Designing an antibody Fv against an anti-sigma factor antagonist

The target is an anti-sigma factor antagonist from Bacillaceae: MEMRQGAICTLTWTEDITLNNVESFRQALEQLLTERADQLIVNMEAVSYINSAGLGMIADSVMAARARQKELVVAGVKGSLAEIFHIVKFSSFIKLFATEKEAIDYFSGE

The starting Fv, with heavy (HC) and light (LC) chains each numbered sequentially: VH: QVQLVQSGAEVKKPGASVKVSCKAFGYKYRWQALHWVRQAPGQGLEWVGWIIKVIGASNYAQKFQGRVTMTRDTSISTAYMELSRLRSDDTAVYYCARLGYENDAMSIWGQGTMVTVSS VL: DIQMTQSPSSVSASVGDRVTIACRASESSRDLHNWYQQRPGKAPQLLIYAADNLQSGVPSRFSGSGSGTDFTLTINSLQPEDFATYYCQQRSIKETTFGGGTKLEIK

Co-folded model of the target and the binder:
């Protein structure tokens, strides 16, 4: 896991999200929410699976960001991860991007 | 302490619809799916589907596609399962059940709602 | 859809016996495998989650094991309250499947 600071703050997560690590994922999301940046990215390009608890934590974090006048988006949503996000219909609620570059372009006003 | 309380027993004729409610009390993980599971008399457990109440997203078992609709009213913390075009083999106890964050399993169950379909 | 084969469908046993119930999934997956107990007239209760984790409040005489497609529930030293029906479950994000159940009856 890696946290990059700047005008946009990016959390990069590299493991599949399962019961073994979902609490660590929650803590990383909370840390991301406390960063000074108002534009937040969760980069999941290296992730192929997320469980129900992890999805719930992403959703809670999006709402928590909005309550703090921040915006949190998810990047790396492709392949099997995109199927998972489509099954739960998260695109109607959360901004999703196939790559981090697309998420950065979104925040840059593209 | 989370509790799920379901609506009371229903008696219906074939061809009718039934709508069962499930109200959540106590602390809740709003983004966790609420599942519906039924059990015909003397039979096993059969999954019907789930709904994520906050966004209204749902997914149904293939057997129930086209006959079941899951909805919610977030203002009263209540989810609904409606089953249409009822037939006698829909007679069952219908349960709602919620996933726990710590176990990702159905750790909290409603008391069940008996639905009887008879002519 | 995942299919679950649970065996046996029923078993007769005495207080103090050791009972093993088997469950086989049609597909190996990263999905959770859980076990539930249902007493007559009651809602099911979670016993074991993620193959081998005991739910809070469940006696240590219950244990689960297995991986891939093959899972077992073991009850050591049966007690009178253990005579119930037991269900395995496999769960993905998309869907859930229960086994057919095992009715454990007193001999």
């Amino acid at each position: 896991m890696e946290m990059r600071q700047g005008a946009i703050c990016t959390l990069t997560w590299t493991e599949d999200i399962t019961l073994n690590n979902v609490e660590s994922f929650r803590q990383a999301l909370e840390q991301l929410l406390t960063e000074r940046a108002d534009q937040l990215i969760v980069n999941m390009e290296a992730v192929s699976y997320i469980n129900s608890a992890g999805l719930g934590m992403i959703a809670d974090s999006v709402m928590a960001a909005r309550a703090r006048q921040k915006e949190l988006v998810v990047a790396g949503v492709k392949g099997s991860l995109a199927e998972i996000f489509h099954i739960v219909k998260f695109s109607s609620f959360i901004k999703l991007f196939a790559t981090e570059k697309e998420a950065i372009d979104y925040f840059s006003g593209e | 302490q989370v509790q799920l309380v379901q609506s009371g027993a229903e008696v219906k004729k074939p061809g009718a619809s039934v709508k069962v409610s499930c109200k959540a009390f106590g602390y809740k993980y709003r983004w966790q799916a609420l599942h519906w599971v039924r059990q015909a008399p003397g039979q096993g457990l059969e999954w019907v589907g789930w709904i994520i109440k906050v966004i209204g997203a749902s997914n149904y078992a293939q057997k129930f596609q086209g006959r079941v609709t899951m909805t919610r009213d977030t203002s009263i913390s209540t989810a609904y399962m409606e089953l249409s075009r009822l037939r006698s083999d829909d007679t069952a106890v219908y349960y709602c059940a919620r996933l726990g964050y710590e176990n990702d399993a159905m750790s909290i169950w409603g008391q069940g709602t008996m639905v009887t379909v008879s002519s | 859809d995942i299919q679950m084969t649970q065996s046996p469908s029923s078993v007769s046993a005495s207080v103090g016996d050791r009972v093993t119930i088997a469950c086989r999934a049609s597909e190996s997956s990263r999905d959770l495998h859980n076990w539930y107990q249902q007493r007559p007239g009651k809602a099911p209760q979670l016993l074991i989650y993620a193959a081998d984790n005991l739910q809070s409040g469940v006696p240590s005489r219950f244990s689960g094991s297995g991986s891939g497609t093959d899972f077992t529930l073991t009850i050591n030293s049966l007690q009178p309250e253990d005579f119930a029906t037991y269900y395995c479950q496999q769960r993905s994000i998309k869907e859930t499947t229960f086994g057919g159940g095992t009715k454990l009856e007193i001999k």

However plausible they look, all structures and binding effects here are computed predictions, not measurements.

1. What happens when the starting design, our first reference, receives HC E102M and D104N in CDR-H3 and LC K94N in CDR-L3? Predicted binding is much weaker. In the reference, HC D104 rests against target L19, HC E102 grazes it, and LC K94 lies against target I87. The variant has no reliable binding pose, so its contacts are unknown, and no single substitution can be blamed.

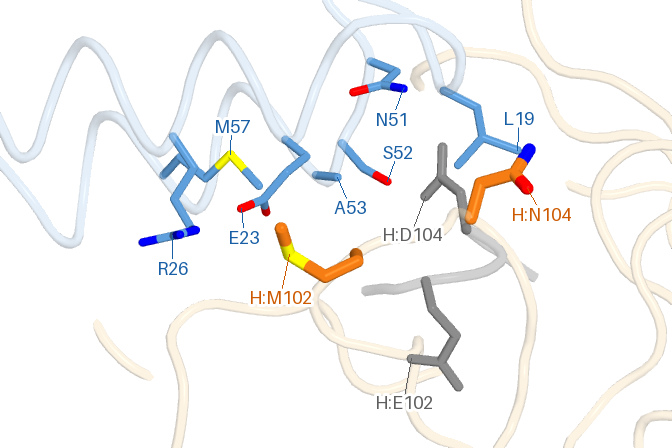
HC D104N and E102M near target L19, E23 and S52, with old side chains gray, new ones orange and target residues blue. Here and below, any dashes link polar atoms that lie close in one sampled model; the text follows the consensus of the predictions, so the two can differ.

2. How does the design respond to HC W31S in CDR-H1 with LC Y49S in the framework? It underperforms in silico. HC W31 originally covers target G56, A59, D60, M63 and F93 and hydrogen-bonds to D60, while LC Y49 meets target L19. Serine offers much less surface than either ring, so lost packing is a plausible cause, although the new pose is too uncertain to confirm it.

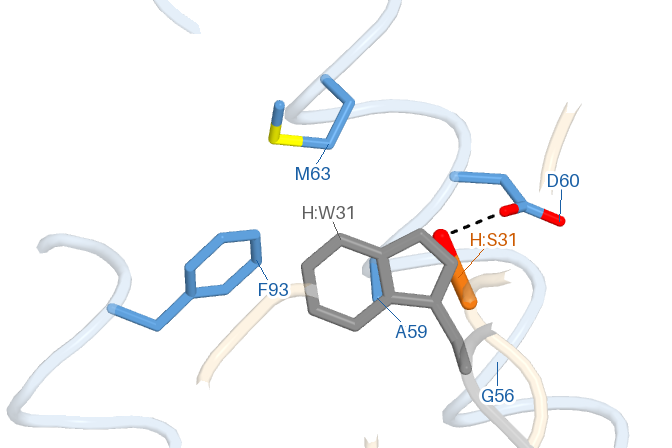
HC W31S beside target G56, A59, D60, M63 and F93.

3. What do HC I52L in CDR-H2 and LC R30L in CDR-L1 do together? Predicted binding is about the same, and the reference stays. HC L52 keeps isoleucine's contact with target V88. LC L30 gives up arginine's salt bridge to target D16, hydrogen bond to target S48 and packing against target Y49. Those interactions seem dispensable, unless the HC substitution offsets their loss.

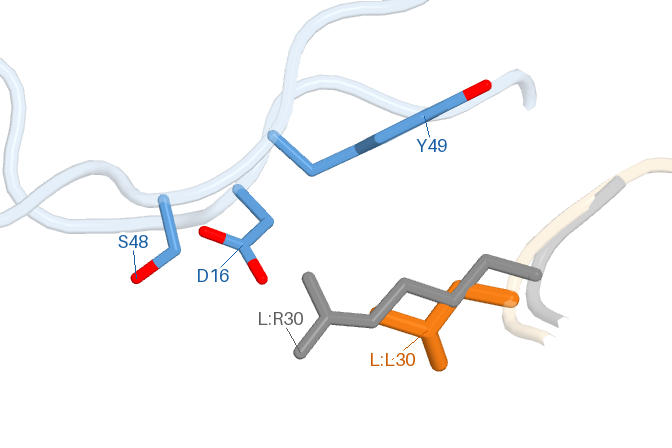
LC R30L beside target D16, S48 and Y49.

4. What does LC Y49S do alone? The variant is predicted to bind much more weakly. It removes the framework ring that lies against target L19, and no dependable pose remains, suggesting that covering this leucine matters. The contacts do not explain why the penalty is milder in variant 2, which also carries HC W31S.

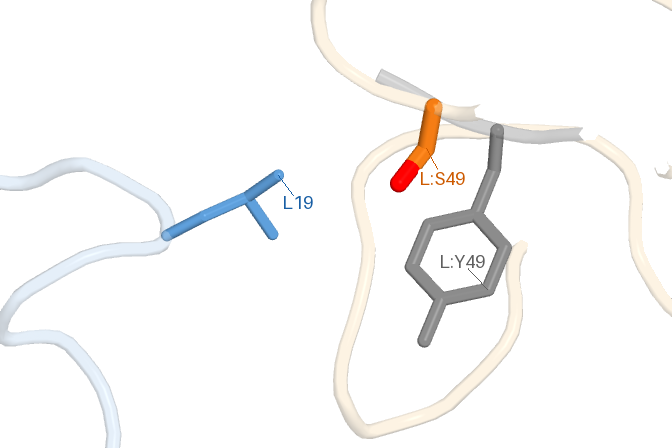
LC Y49S beside target L19.

5. What follows from HC S58T in CDR-H2 with HC L99G in CDR-H3? The pair underperforms badly in silico. The backbone of HC S58 originally hydrogen-bonds to target K89, and HC L99 only brushes target S52. The variant cannot be placed reliably. Glycine might loosen CDR-H3, or branched threonine might disturb the CDR-H2 backbone, but their effects are not separated.

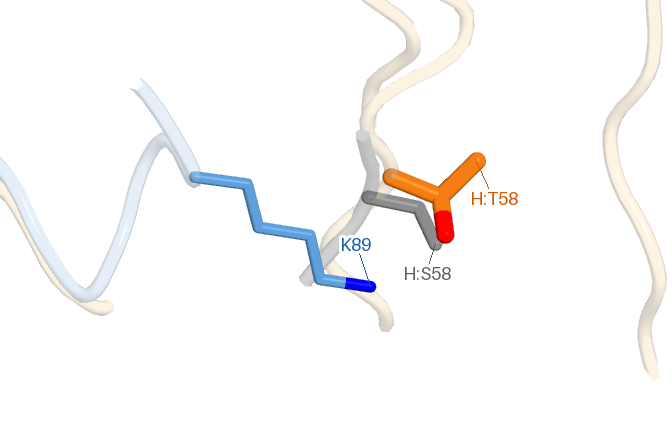
HC S58T beside target K89.

6. Does HC N103M in CDR-H3 make a difference? Predicted binding is essentially unchanged, so it is not kept. Asparagine skims target L19, whereas methionine reaches target V22, A53 and M57. Other contacts shift too: HC R30 gains a salt bridge to target D60, while HC I52 leaves target V88 and HC A57 leaves target K89. The gains and losses may cancel.

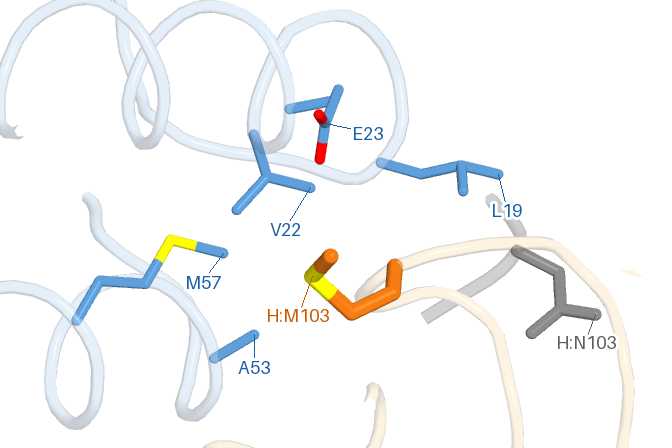
HC N103M near target L19, V22, A53 and M57, with the old binder laid onto the new pose.

7. How about HC D104R in CDR-H3 with LC R30K in CDR-L1? Predicted binding is far weaker. In the reference, HC D104 contacts target L19 and LC R30 pairs with target D16; the variant has no trustworthy pose. Lysine preserves the LC charge, while arginine reverses the HC charge and adds bulk. That makes HC D104R the likelier cause, though it is not tested alone.

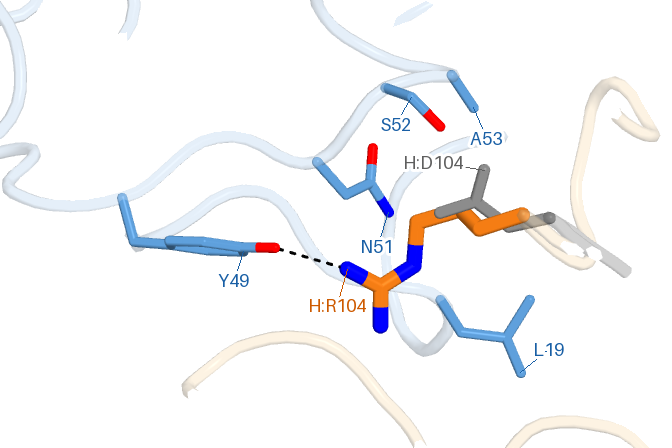
HC D104R near target L19, Y49, N51, S52 and A53.

8. What if HC S58T is combined with LC R30G and K94Y? This variant is predicted to bind much more weakly. The original residues contact target K89, the patch around target D16, and target I87, respectively, and no credible pose shows what their replacements do. HC S58T also appears in variant 5, and LC K94 is replaced in variant 1, but always alongside other substitutions.

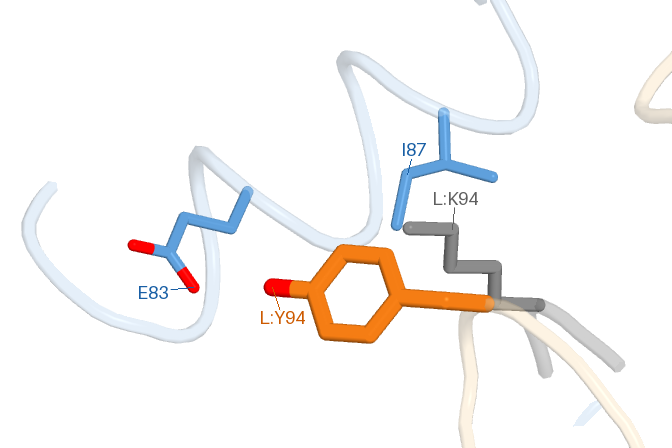
LC K94Y near target E83 and I87.

9. What is the effect of HC Y101H in CDR-H3? It underperforms the reference in silico. Tyrosine sits against target M57, whereas histidine makes only a glancing contact with target A53. Methionine often packs well against aromatic faces, and the smaller, more polar histidine probably covers it less well.

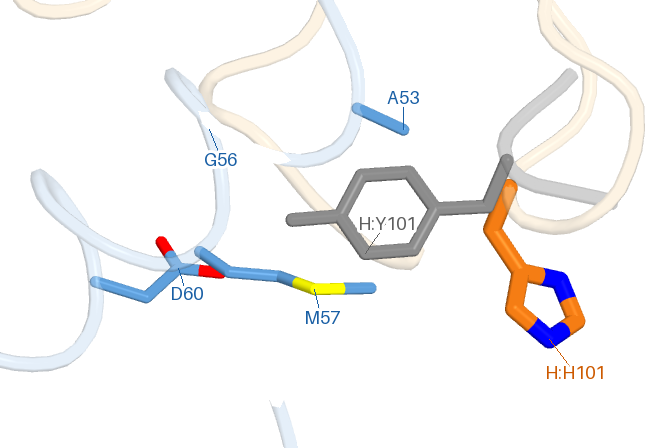
HC Y101H near target A53, G56, M57 and D60.

10. What is the effect of HC A33F in CDR-H1? The variant is predicted to bind much more tightly and becomes the reference. Alanine makes no lasting target contact, but phenylalanine reaches target S52 and V88. The ring appears to fill unused space against the target's helices, outweighing the loss of the hydrogen bond from HC W31 to target D60.

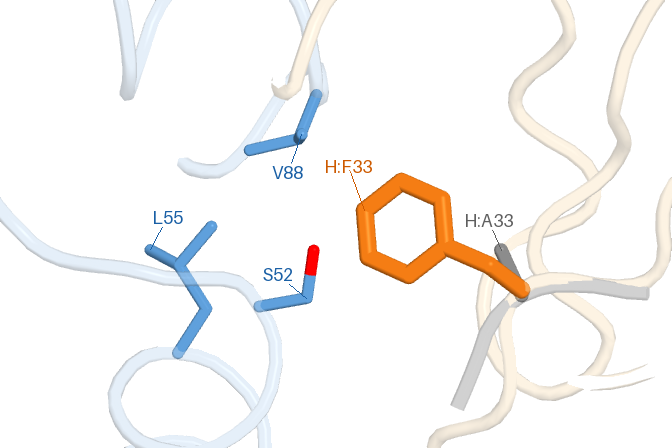
HC A33F beside target S52, L55 and V88.

11. How do HC W31H in CDR-H1 and LC I93W in CDR-L3 fare? They roughly match the reference in silico and are not carried forward. HC W31, by now against target L55, G56, A59, V88 and F90, gives way to a histidine on target S52 and A53. LC W93 keeps target I84 but trades target N51, S52 and L55 for Y49, I87 and V88. HC F33 loses target V88, so packing seems redistributed with little net benefit.

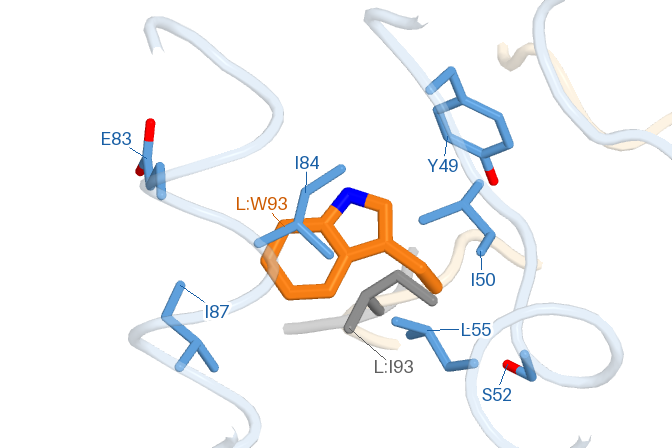
LC I93W near target Y49, S52, L55, I84 and I87.

12. Does HC N103F in CDR-H3 change the prediction? Predicted binding stays level, and asparagine is retained. Like asparagine, the ring only grazes target L19, though it also brushes target A53. HC D104 gains a hydrogen bond to the target S52 backbone, but HC E102 comes close to target E23. Repulsion between these acids may offset the gain.

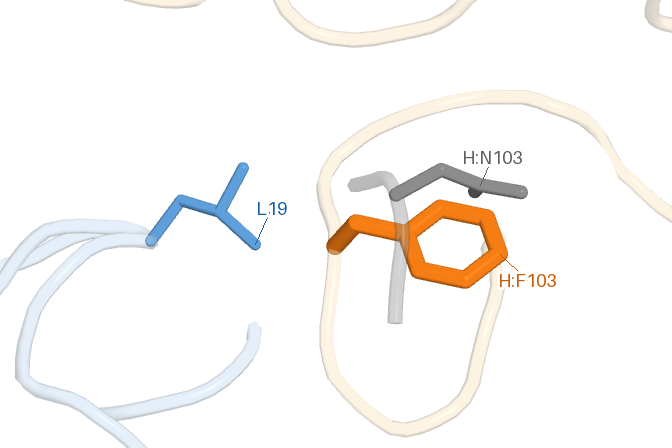
HC N103F beside target L19.

13. What comes of HC I52F in CDR-H2 with HC E102N in CDR-H3? Predicted binding is stronger, and both enter the reference. HC F52 keeps isoleucine's contact with target V88 and adds target L55, G56, A59 and F90, a nonpolar patch suited to a ring. HC N102 touches the target only lightly, as glutamate does, but removes a negative charge near target E23. Either substitution could contribute. Elsewhere, HC D104 gains a hydrogen bond to the target S52 backbone, and LC R30 loses its salt bridge to target D16.

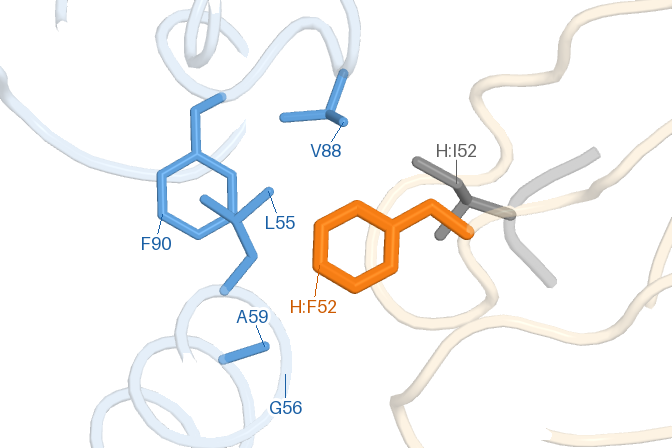
HC I52F beside target L55, G56, A59, V88 and F90.

14. What does HC F33P do in CDR-H1? The variant is predicted to bind more weakly. Phenylalanine spans target S52, L55 and V88, while proline reaches only S52. HC W31 gains contacts, but HC Q32 loses target G56 and D60, and HC W50 loses target I87. As with alanine, a small side chain probably leaves this space underfilled, and proline may also reshape the loop.

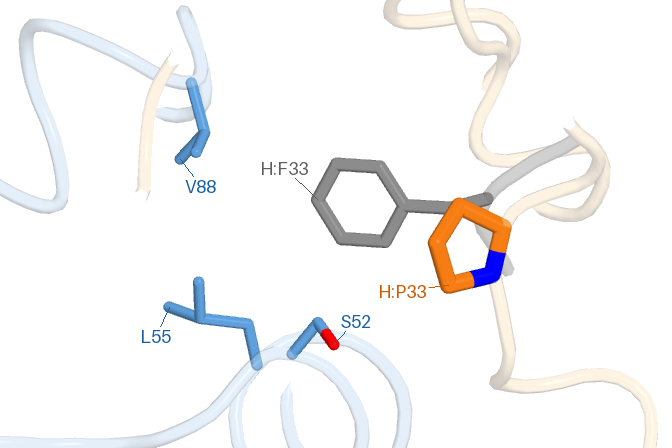
HC F33P beside target S52, L55 and V88.

15. What about HC Q32H in CDR-H1, HC N102Y in CDR-H3 and LC R91H in CDR-L3? The combination outperforms the reference in silico and replaces it. Where asparagine only skims the surface, HC Y102 settles against target V22, E23 and M57 and hydrogen-bonds to E23. HC H32 keeps target G56 but loses glutamine's hydrogen bond to target D60, and LC position 91 remains marginal at target S52. LC R30 also regains its salt bridge to target D16. Tyrosine's ring and hydroxyl offer the likeliest explanation, but no variant isolates it.

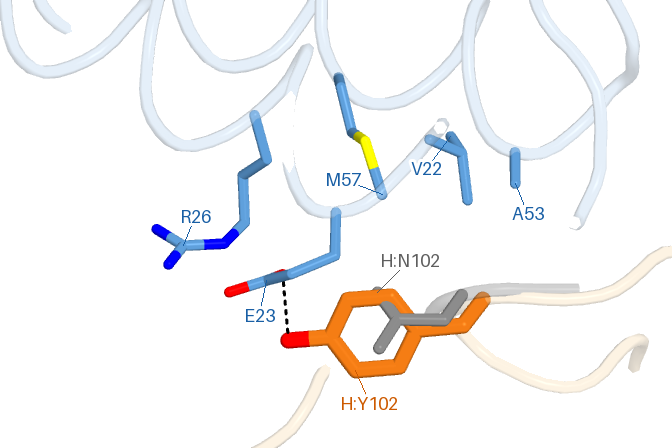
HC N102Y near target V22, E23, R26, A53 and M57.

16. How does HC F33P in CDR-H1 behave alongside HC F52N in CDR-H2? Predicted binding is far weaker. The phenylalanines together cover target S52, L55, G56, A59, V88 and F90, and neither replacement holds a stable contact. HC V54 also loses target A59 and M63. The drop exceeds that for HC F33P alone, suggesting that both rings matter, although the references differ.

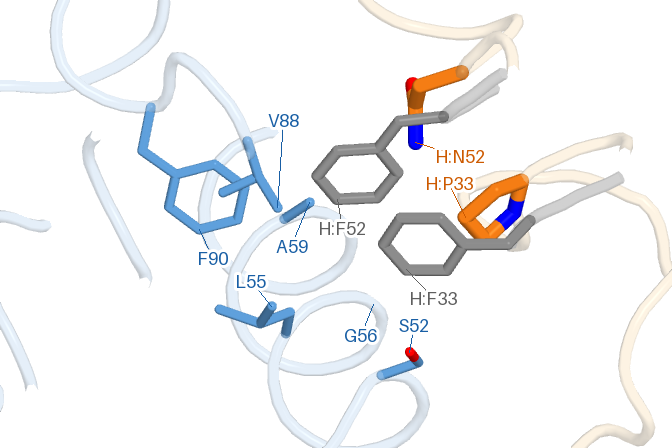
HC F52N and F33P near target S52, L55, G56, A59, V88 and F90.

17. What happens with HC R30L in CDR-H1? The variant is predicted to bind about as tightly as the reference, which stays. Arginine forms a salt bridge with target D60, and leucine makes no persistent contact. The bridge may be worth little because pairing charges also costs them favorable interactions with water.

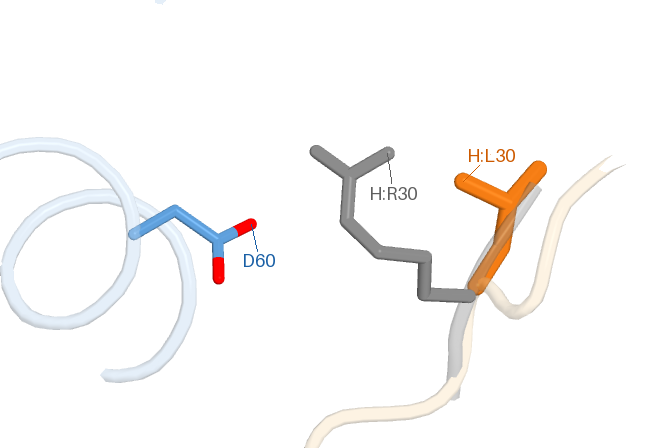
HC R30L beside target D60.

18. What results from HC W31F in CDR-H1, HC Y101D in CDR-H3 and LC S92N in CDR-L3? Predicted binding hardly changes, and none is kept. HC position 31 and LC position 92 lack stable target contacts both before and after. HC D101 only brushes target A53 and M57, giving up tyrosine's packing on M57, while HC F52 loses target A59 and HC V54 loses target M63. The contrast with variant 9 may arise because HC Y102 now also covers target M57.

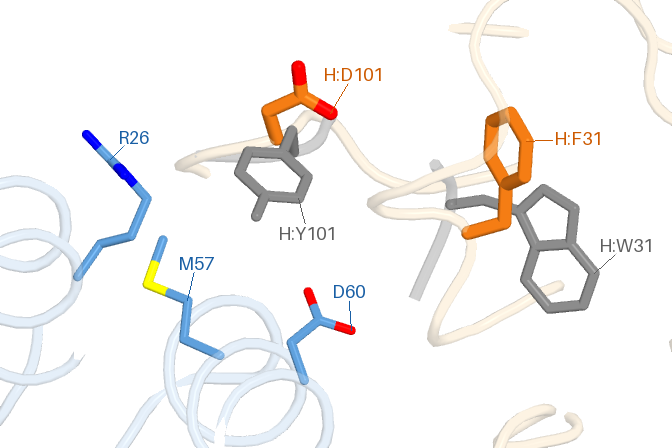
HC Y101D and W31F near target R26, M57 and D60.

The best design overall is variant 15, which carries HC Q32H, A33F, I52F and E102Y and LC R91H relative to the start. It is predicted to bind much more tightly than the starting Fv, and its interface is modelled with confidence.

Its sequence is: VH: QVQLVQSGAEVKKPGASVKVSCKAFGYKYRWHFLHWVRQAPGQGLEWVGWIFKVIGASNYAQKFQGRVTMTRDTSISTAYMELSRLRSDDTAVYYCARLGYYNDAMSIWGQGTMVTVSS VL: DIQMTQSPSSVSASVGDRVTIACRASESSRDLHNWYQQRPGKAPQLLIYAADNLQSGVPSRFSGSGSGTDFTLTINSLQPEDFATYYCQQHSIKETTFGGGTKLEIK

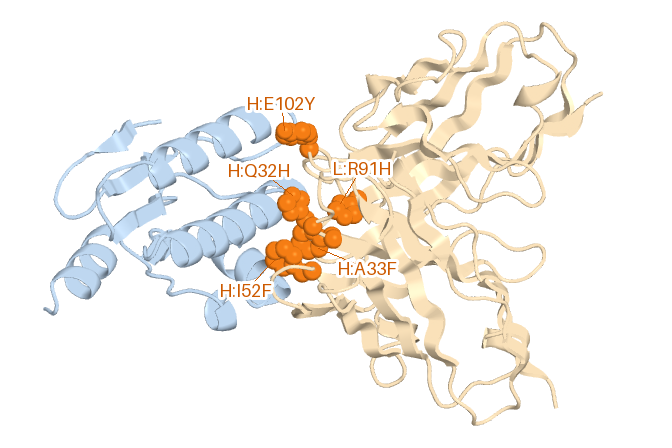
The whole final complex, with the target pale blue, the binder pale orange and side chains that differ from the start as orange spheres.

The predictions favor aromatic packing on the helical surface around target L55, G56, A59, V88 and F90. Phenylalanine at HC 33 has the clearest support, while phenylalanine at HC 52 is supported by combined substitutions. Nonpolar HC W50, V54 and I55 and LC I93 extend this coverage. Near target V22, E23 and M57, the favored designs carry a neutral residue at HC 102, with tyrosine in the best. Tyrosine at HC 101 seems to matter less once that neighbor is present.

The predictions also favor keeping LC Y49 against target L19 and, more tentatively, HC D104, which hydrogen-bonds to target S52 and A53 in the final model. They argue against small residues at HC 33, serine at LC 49 and, from combinations only, asparagine at HC 52 or replacement of HC S58, HC L99 and LC K94. Larger nonpolar side chains at HC 103 bring no clear predicted gain, and the salt bridges from HC R30 and LC R30 appear to count for less than a well-filled nonpolar center.